# Side-chain choices in a minibinder against a polyketide cyclase

The target is a polyketide cyclase from Actinomycetes.

Target sequence: MIRATARSAAQPELLWRLASDVEHWGDRLPTVDSVRPLDGASHGGPTCAGSRFEVRQPGLPRAVWEVTEWREGRTFTWVSTTPGVRSTATHTVAADGAGSRLELSLEWTGALAWALRLAIGRKAQGMVETEAETFARLAEQA

Starting binder: NKFSEEVEKIIFIHGEKLISTARKVKEETGSKDPVELGKLTAREVFGKDNKEAEEVAISAAKDIVKE

In silico complex, binder last:
Amino acid sequence: MIRATARSAAQPELLWRLASDVEHWGDRLPTVDSVRPLDGASHGGPTCAGSRFEVRQPGLPRAVWEVTEWREGRTFTWVSTTPGVRSTATHTVAADGAGSRLELSLEWTGALAWALRLAIGRKAQGMVETEAETFARLAEQA
Amino acid sequence: NKFSEEVEKIIFIHGEKLISTARKVKEETGSKDPVELGKLTAREVFGKDNKEAEEVAISAAKDIVKE
């Protein structure tokens, strides 16, 4: 499992709003080119379990991620499935002292998960760390 | 890293075929050695030596022998 945590001086509500607004990640993260809602999900409409997104990232194949859990203000989980690999990512915001923290995890399961981890595990860890740090800093600037 | 990029490509393009072929090769040979299974599997799918395909097929074989 890949994990990263970043602390922010911002309040949890602001950090959550930035991190959970996935369709604008392309404007916020260096690790994401674009996130496009699928299946008629509207811009600015509520994200929920079942919401699907096309995600494009530098140096990675296009992927479709589906939200499987959405706890407003707290956490969301989404999943992408490719042959032999199920990718599960969780984004959690919590209060931390006078500010907040963002906790990210990424897990690969399935017959080809070991090969994928060997091939891109270090790259993925760096991307997840960059994502967490970027949102924490952006929240402080808002 | 060209090796890692090719491994990733093989997973996305050929992963399903490599998994199904590895199960078949395990059944036919009775092998419990994931390295042996992976090499045989990659050879069957690609018809030649392919080190990146072997790596992916060995991953599948490691999972399959645990079943």

All structures and binding outcomes here are computed predictions, not measurements.

## The hydrophobic face of helix 1

Step 1. Carrying phenylalanine 12 to arginine, the binder is predicted to bind far worse than the starting design, our first incumbent. Phe12 rests against the target's Pro61 and Thr82, whereas the mutant cannot be placed reliably. An aromatic ring suits proline's nonpolar surface, and a charged group probably does not.

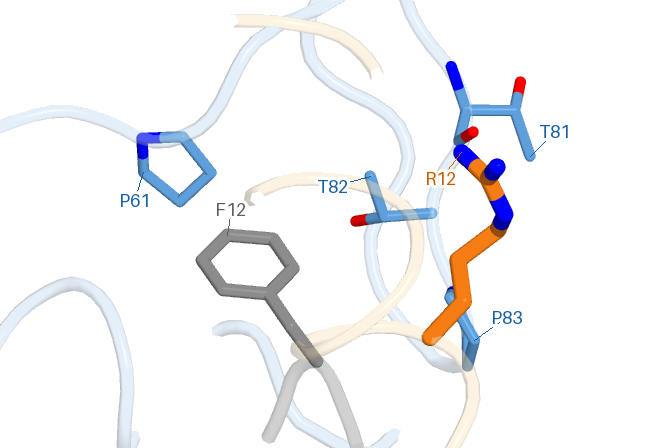
Phenylalanine 12 to arginine, overlaid on the earlier pose, with the old side chain gray, the new one orange and target residues, including Pro61 and Thr82, blue. Dashes in these pictures mark polar contacts in a single prediction; some don't hold up in repeat predictions, and the text doesn't count them.

Step 2. When isoleucine 19 to proline is introduced into the incumbent, predicted binding is greatly weakened. Ile19 covers Ala111 and Leu112 in a target loop, and no dependable complex emerges without it. Proline offers less hydrophobic reach and lacks a backbone NH, so it may also distort helix 1.

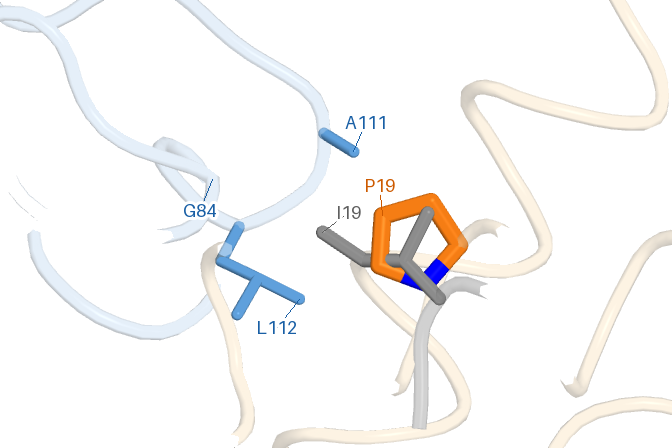
Isoleucine 19 to proline, overlaid on the earlier pose beside target Ala111 and Leu112.

Step 3. Taken on its own, isoleucine 19 to histidine appears to strongly disfavor modelled binding. Histidine can sit in a helix, yet the binder's placement is again uncertain. This suggests that target Ala111 and Leu112 need a nonpolar partner as well as an intact helix.

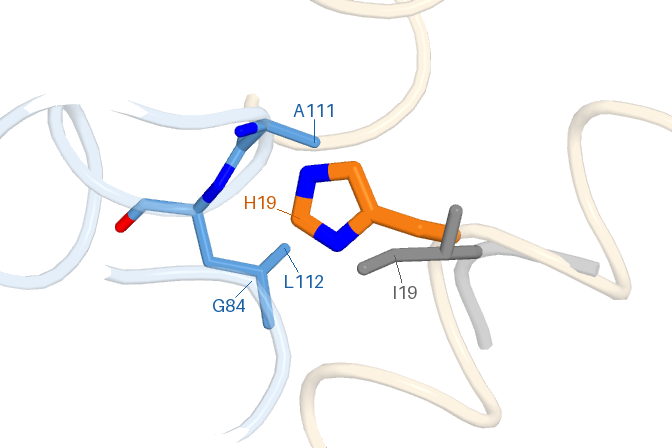
Isoleucine 19 to histidine, overlaid on the earlier pose near target Gly84, Ala111 and Leu112.

## Helices 1 and 3 around the target's Leu112

Step 4. Under glycine 15 to histidine, serine 59 to phenylalanine and aspartate 63 to glutamate, predicted affinity drops sharply. In the incumbent, Gly15 grazes target Pro83 and Leu112, Ser59 hydrogen-bonds to the backbone of target Ala111 and Ala115, and Asp63 leans on Ala111. The mutant has no trustworthy placement. All three residues grow, so crowding is plausible, but none can be singled out.

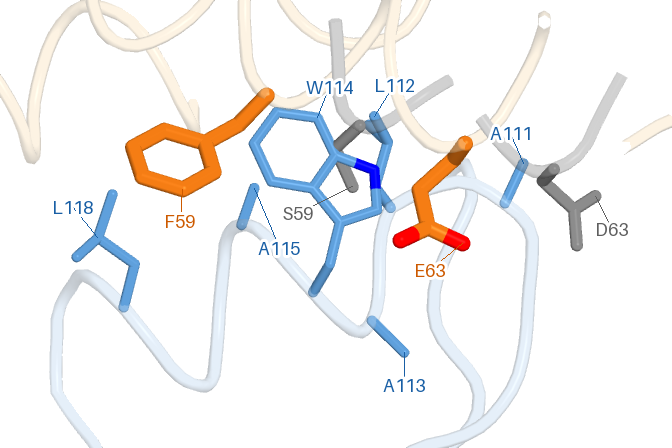
Serine 59 to phenylalanine and aspartate 63 to glutamate, near target Ala111, Trp114 and Ala115.

Step 5. Carrying only serine 59 to methionine, the binder is expected to bind far worse than the incumbent. Its position becomes unresolved. Methionine has no hydroxyl, so it presumably gives up serine's hydrogen bonds to the target backbone without adequate compensation.

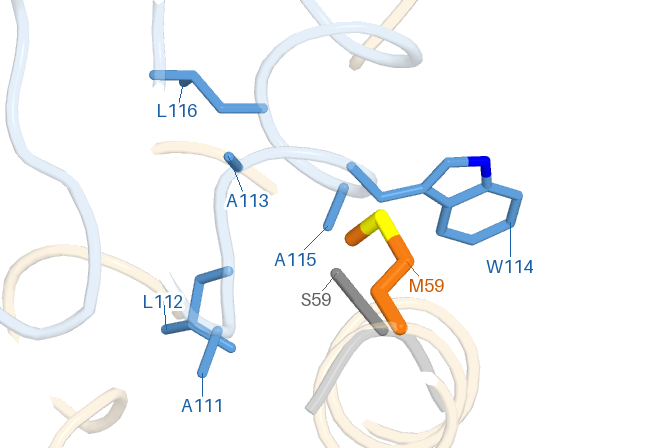
Serine 59 to methionine, overlaid on the earlier pose by target Ala111, Trp114 and Ala115.

Step 6. When glutamate 8 to methionine, phenylalanine 12 to valine and isoleucine 19 to methionine enter together, computed binding is much weaker. The binder's Glu8 only skims the target near Pro61 and Ile120, while Phe12 and Ile19 make fuller contact. All three replacements are nonpolar, yet no convincing complex results. Shape probably matters too, though the mutations' effects cannot be separated.

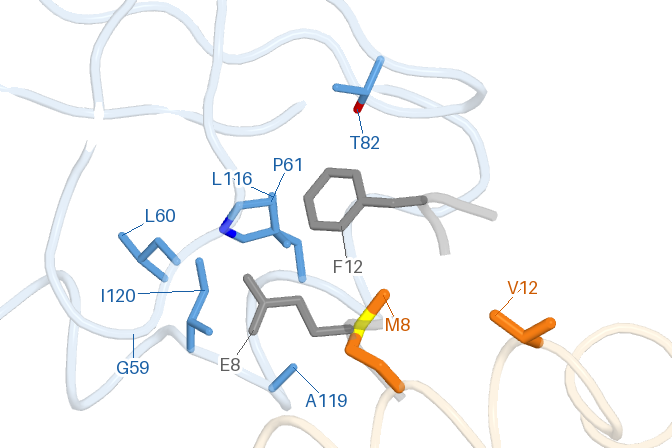
Glutamate 8 to methionine and phenylalanine 12 to valine, near target Pro61, Thr82 and Ile120.

Step 7. Taken as a set, glutamate 55 to valine, serine 59 to tyrosine and alanine 60 to leucine appear to favor predicted binding, and this variant becomes the incumbent. Val55 keeps glutamate's contact with target Trp114 but loses Leu118. Tyr59 trades serine's hydrogen bonds for packing against target Ala111, Leu112 and Trp114. Leu60 reaches target Pro83 and Leu112, giving up alanine's backbone hydrogen bond with Ala111.

Helix 1 adjusts too: its Phe12 gains target Ile120 and its Ile19 gains Pro83, while its Val7 and Ile11 lose contacts along the target helix. Added nonpolar contact may outweigh these losses, but the credit belongs to the combination.

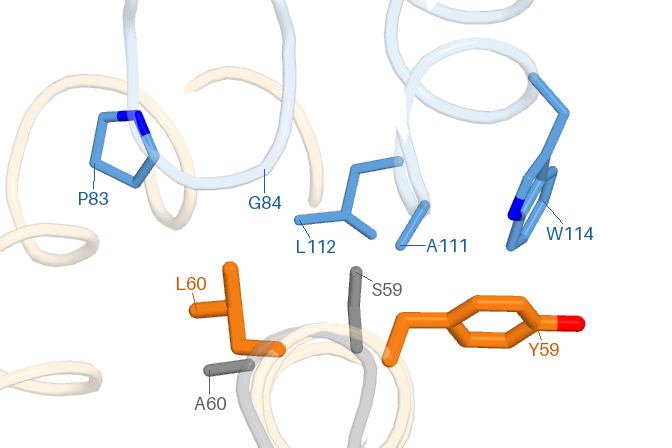
Serine 59 to tyrosine and alanine 60 to leucine near target Pro83, Leu112 and Trp114, with the old binder overlaid on the new pose.

## The surface from target Pro61 to Ile120

Step 8. Under phenylalanine 12 to glutamate, modelled affinity falls steeply. The incumbent's Phe12 lies among target Leu60, Pro61, Leu116 and Ile120, while the mutant finds no secure seat. Burying a carboxylate among these nonpolar groups would likely cost its hydration and return little.

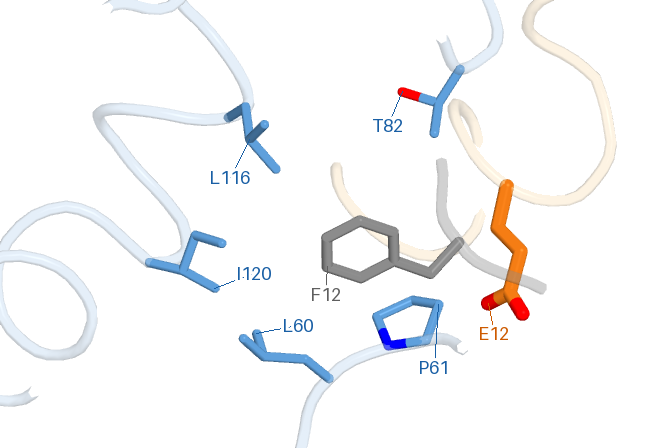
Phenylalanine 12 to glutamate, among target Leu60, Pro61, Leu116 and Ile120.

Step 9. Carrying phenylalanine 3 to tyrosine, phenylalanine 12 to methionine and valine 55 to alanine, the binder is predicted to bind far worse than the incumbent. The mutations alter the partners of target Leu118, the Pro61 patch and Trp114, respectively, and leave the bound arrangement uncertain. Losing the ring at position 12 fits earlier results, but either other mutation could contribute.

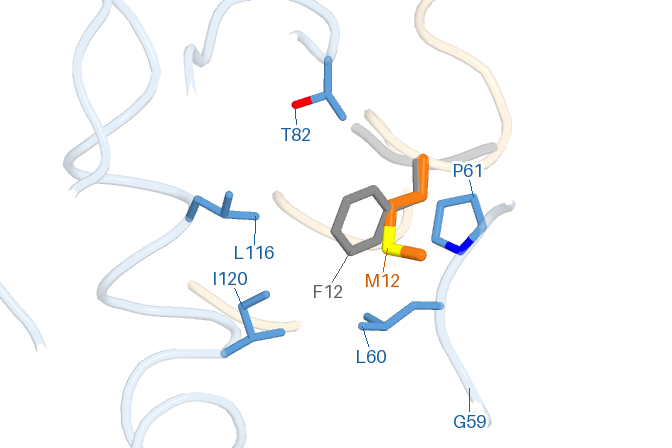
Phenylalanine 12 to methionine, overlaid on the earlier pose near target Pro61, Leu116 and Ile120.

Step 10. When glutamate 8 to leucine is introduced, predicted binding improves, and the mutation is carried forward. Glu8 touches target Ile120 and forms a salt bridge with Lys123. Leu8 instead settles against target Leu116 and Ala119. The binder's Phe12 leaves Leu116 and Ile120 and regains Thr82, and its Ser4 meets target Leu118. Covering hydrophobic surface seems to be worth more here than the charge pair.

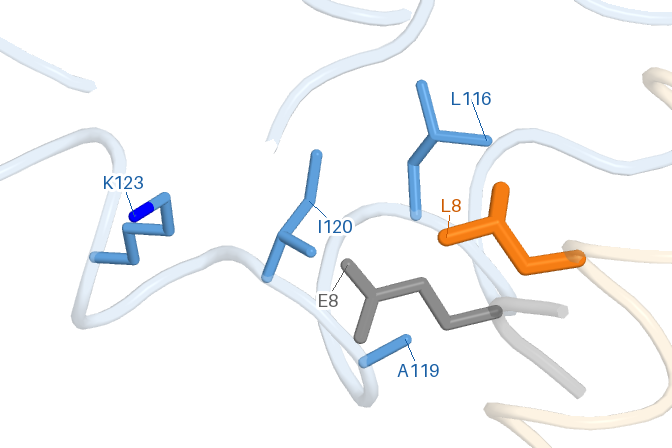
Glutamate 8 to leucine, with target Leu116, Ala119, Ile120 and Lys123.

Step 11. Taken together, isoleucine 11 to leucine, phenylalanine 12 to arginine and valine 56 to alanine appear to heavily disfavor computed binding. In the incumbent, Ile11 contacts target Pro83 and Leu112, Phe12 contacts Pro61 and Thr82, and Val56 brushes Leu112. The mutant cannot be positioned with any certainty. Arginine alone is damaging in step 1 and may suffice here, so we learn little about the other two mutations.

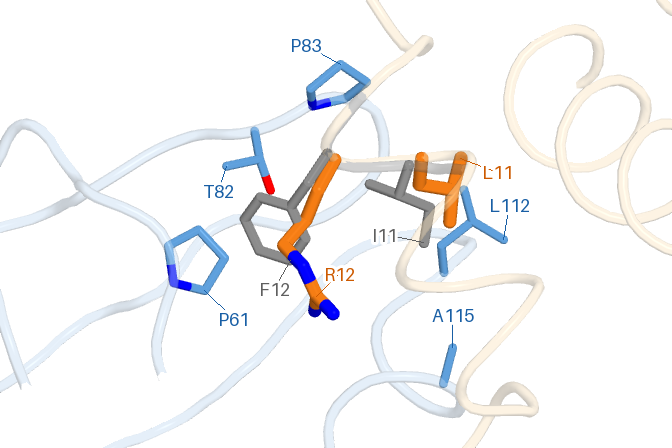
Isoleucine 11 to leucine and phenylalanine 12 to arginine, overlaid on the earlier pose near target Pro61, Pro83 and Leu112.

## Helix 3 and the target's Trp114

Step 12. Under valine 55 to phenylalanine, expected affinity goes far down. Val55 sits against target Trp114, as does the binder's Tyr59. A second ring might crowd this particular arrangement, although there is no reliable mutant complex to confirm it.

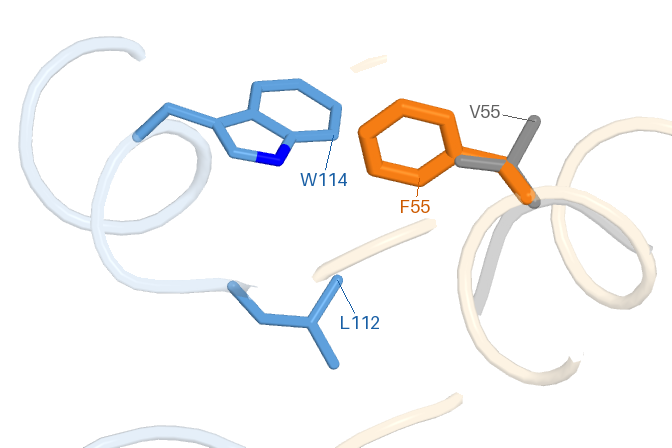
Valine 55 to phenylalanine, overlaid on the earlier pose beside target Leu112 and Trp114.

Step 13. Carrying tyrosine 59 to methionine, the binder is modelled as binding far worse than the incumbent. Tyr59 spreads across target Ala111, Leu112 and Trp114, whereas methionine again yields no well-defined complex. The likely reason is that it supplies neither tyrosine's broad face nor serine's hydrogen bonds.

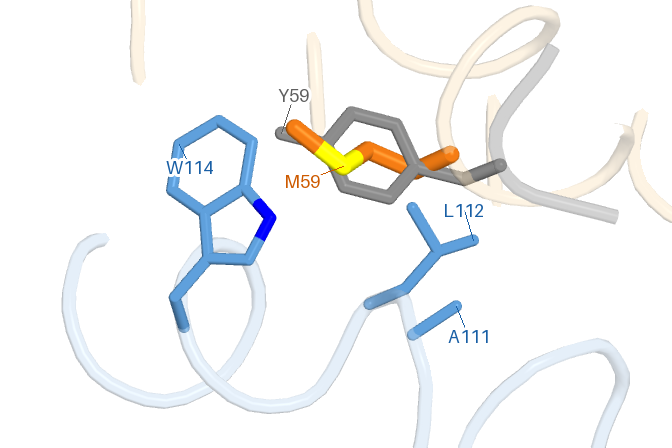
Tyrosine 59 to methionine, with target Ala111, Leu112 and Trp114.

Step 14. When leucine 60 to alanine is introduced, restoring the starting residue, predicted binding improves and we have a new incumbent. Leu60 presses against target Pro83 and Leu112, while Ala60 makes only glancing contact with Ala111 and Leu112. The binder shifts: its Ser4 leaves target Leu118 to hydrogen-bond with the backbone of Ala119, its Val7 regains Ala119, and its Leu8 moves to Pro61. The smaller side chain may let the whole binder sit better. Note that a mutation from a favorable combination need not be worth keeping.

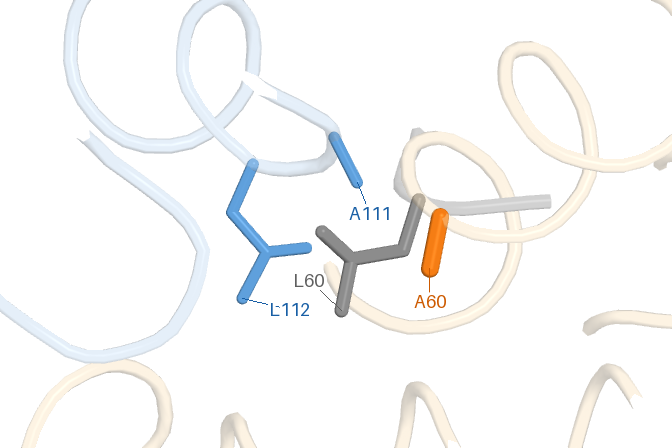
Leucine 60 to alanine near target Ala111 and Leu112, with the old binder overlaid on the new pose.

Step 15. Taken as a group, phenylalanine 12 to tryptophan, tyrosine 59 to glutamate and aspartate 63 to glutamine appear to strongly disfavor predicted binding. Beforehand, Phe12 meets target Pro61 and Thr82, Tyr59 meets Trp114 and Ala115, and Asp63 meets Ala111. Afterwards, no placement is credible. An oversized ring at position 12 or a charge at 59 could be responsible, but neither is isolated.

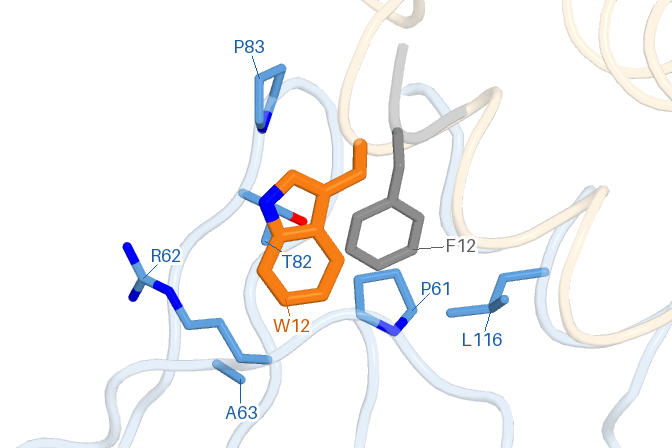
Phenylalanine 12 to tryptophan, near target Pro61, Thr82 and Pro83.

Step 16. Under tyrosine 59 to serine, another return to a starting residue, computed affinity goes up, and the mutation is kept. Where tyrosine simply lies against target Trp114 and Ala115, serine retains both contacts, adds Leu112 and hydrogen-bonds to the backbone of Ala111, Trp114 and Ala115. The binder's Val55 now reaches Ala115, and its Lys62 reaches Trp114. A small hydroxyl seems well matched to the backbone groups exposed where the target helix begins.

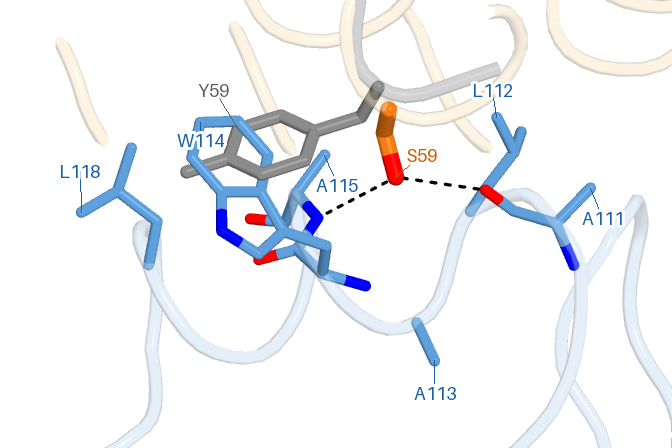
Tyrosine 59 to serine, with target Ala111, Leu112, Trp114 and Ala115.

Step 17. Carrying valine 55 to phenylalanine, the binder is predicted to bind much like the incumbent, which stays in place. Val55 touches target Ala115, and Phe55 adds Trp114 and Leu118 without evident benefit. Compare step 12, where the same mutation is very costly: the smaller Ser59 and Ala60 probably now leave room for the ring.

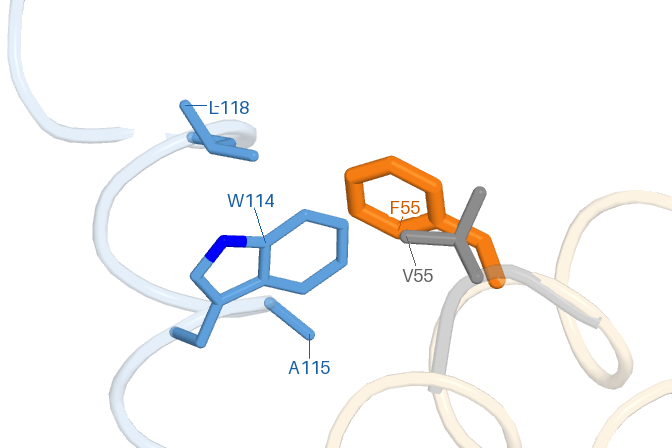
Valine 55 to phenylalanine, with target Trp114, Ala115 and Leu118.

## The interface as a whole

The best design in the series is that of step 16, predicted to bind far better than the start. It differs from the start only by glutamate 8 to leucine and glutamate 55 to valine.

Final binder: NKFSEEVLKIIFIHGEKLISTARKVKEETGSKDPVELGKLTAREVFGKDNKEAEVVAISAAKDIVKE

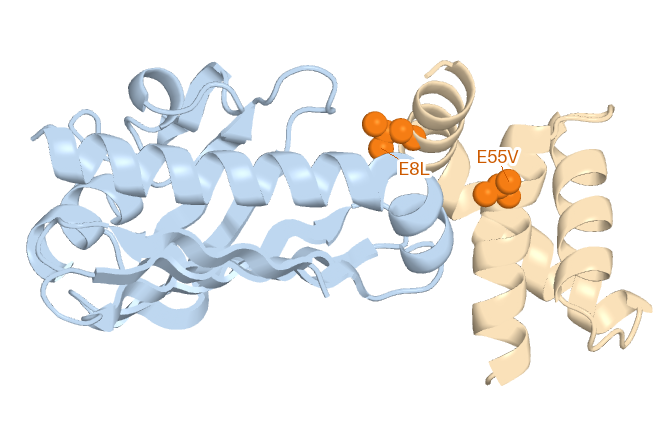
The final complex, with the target pale blue, the binder pale orange and the side chains that differ from the start as orange spheres.

The predictions favor a mostly nonpolar face on binder helix 1: leucine at 8 against target Pro61, isoleucine at 11 against Leu112, Ala115 and Leu116, phenylalanine at 12 against Pro61 and Thr82, and isoleucine at 19 against Ala111 and Leu112. On helix 3 they favor a small alanine at 60 and a nonpolar residue at 55, where valine suffices. Serines at binder positions 4 and 59 supply hydrogen bonds to the target backbone.

They argue against charge at position 12, where no variant lacking phenylalanine fares well, against proline or histidine at 19, and against methionine at 59. Bulk at 55, 59 and 60 together is also best avoided, since the modelled target prefers small side chains where its Ala111 loop turns into a helix.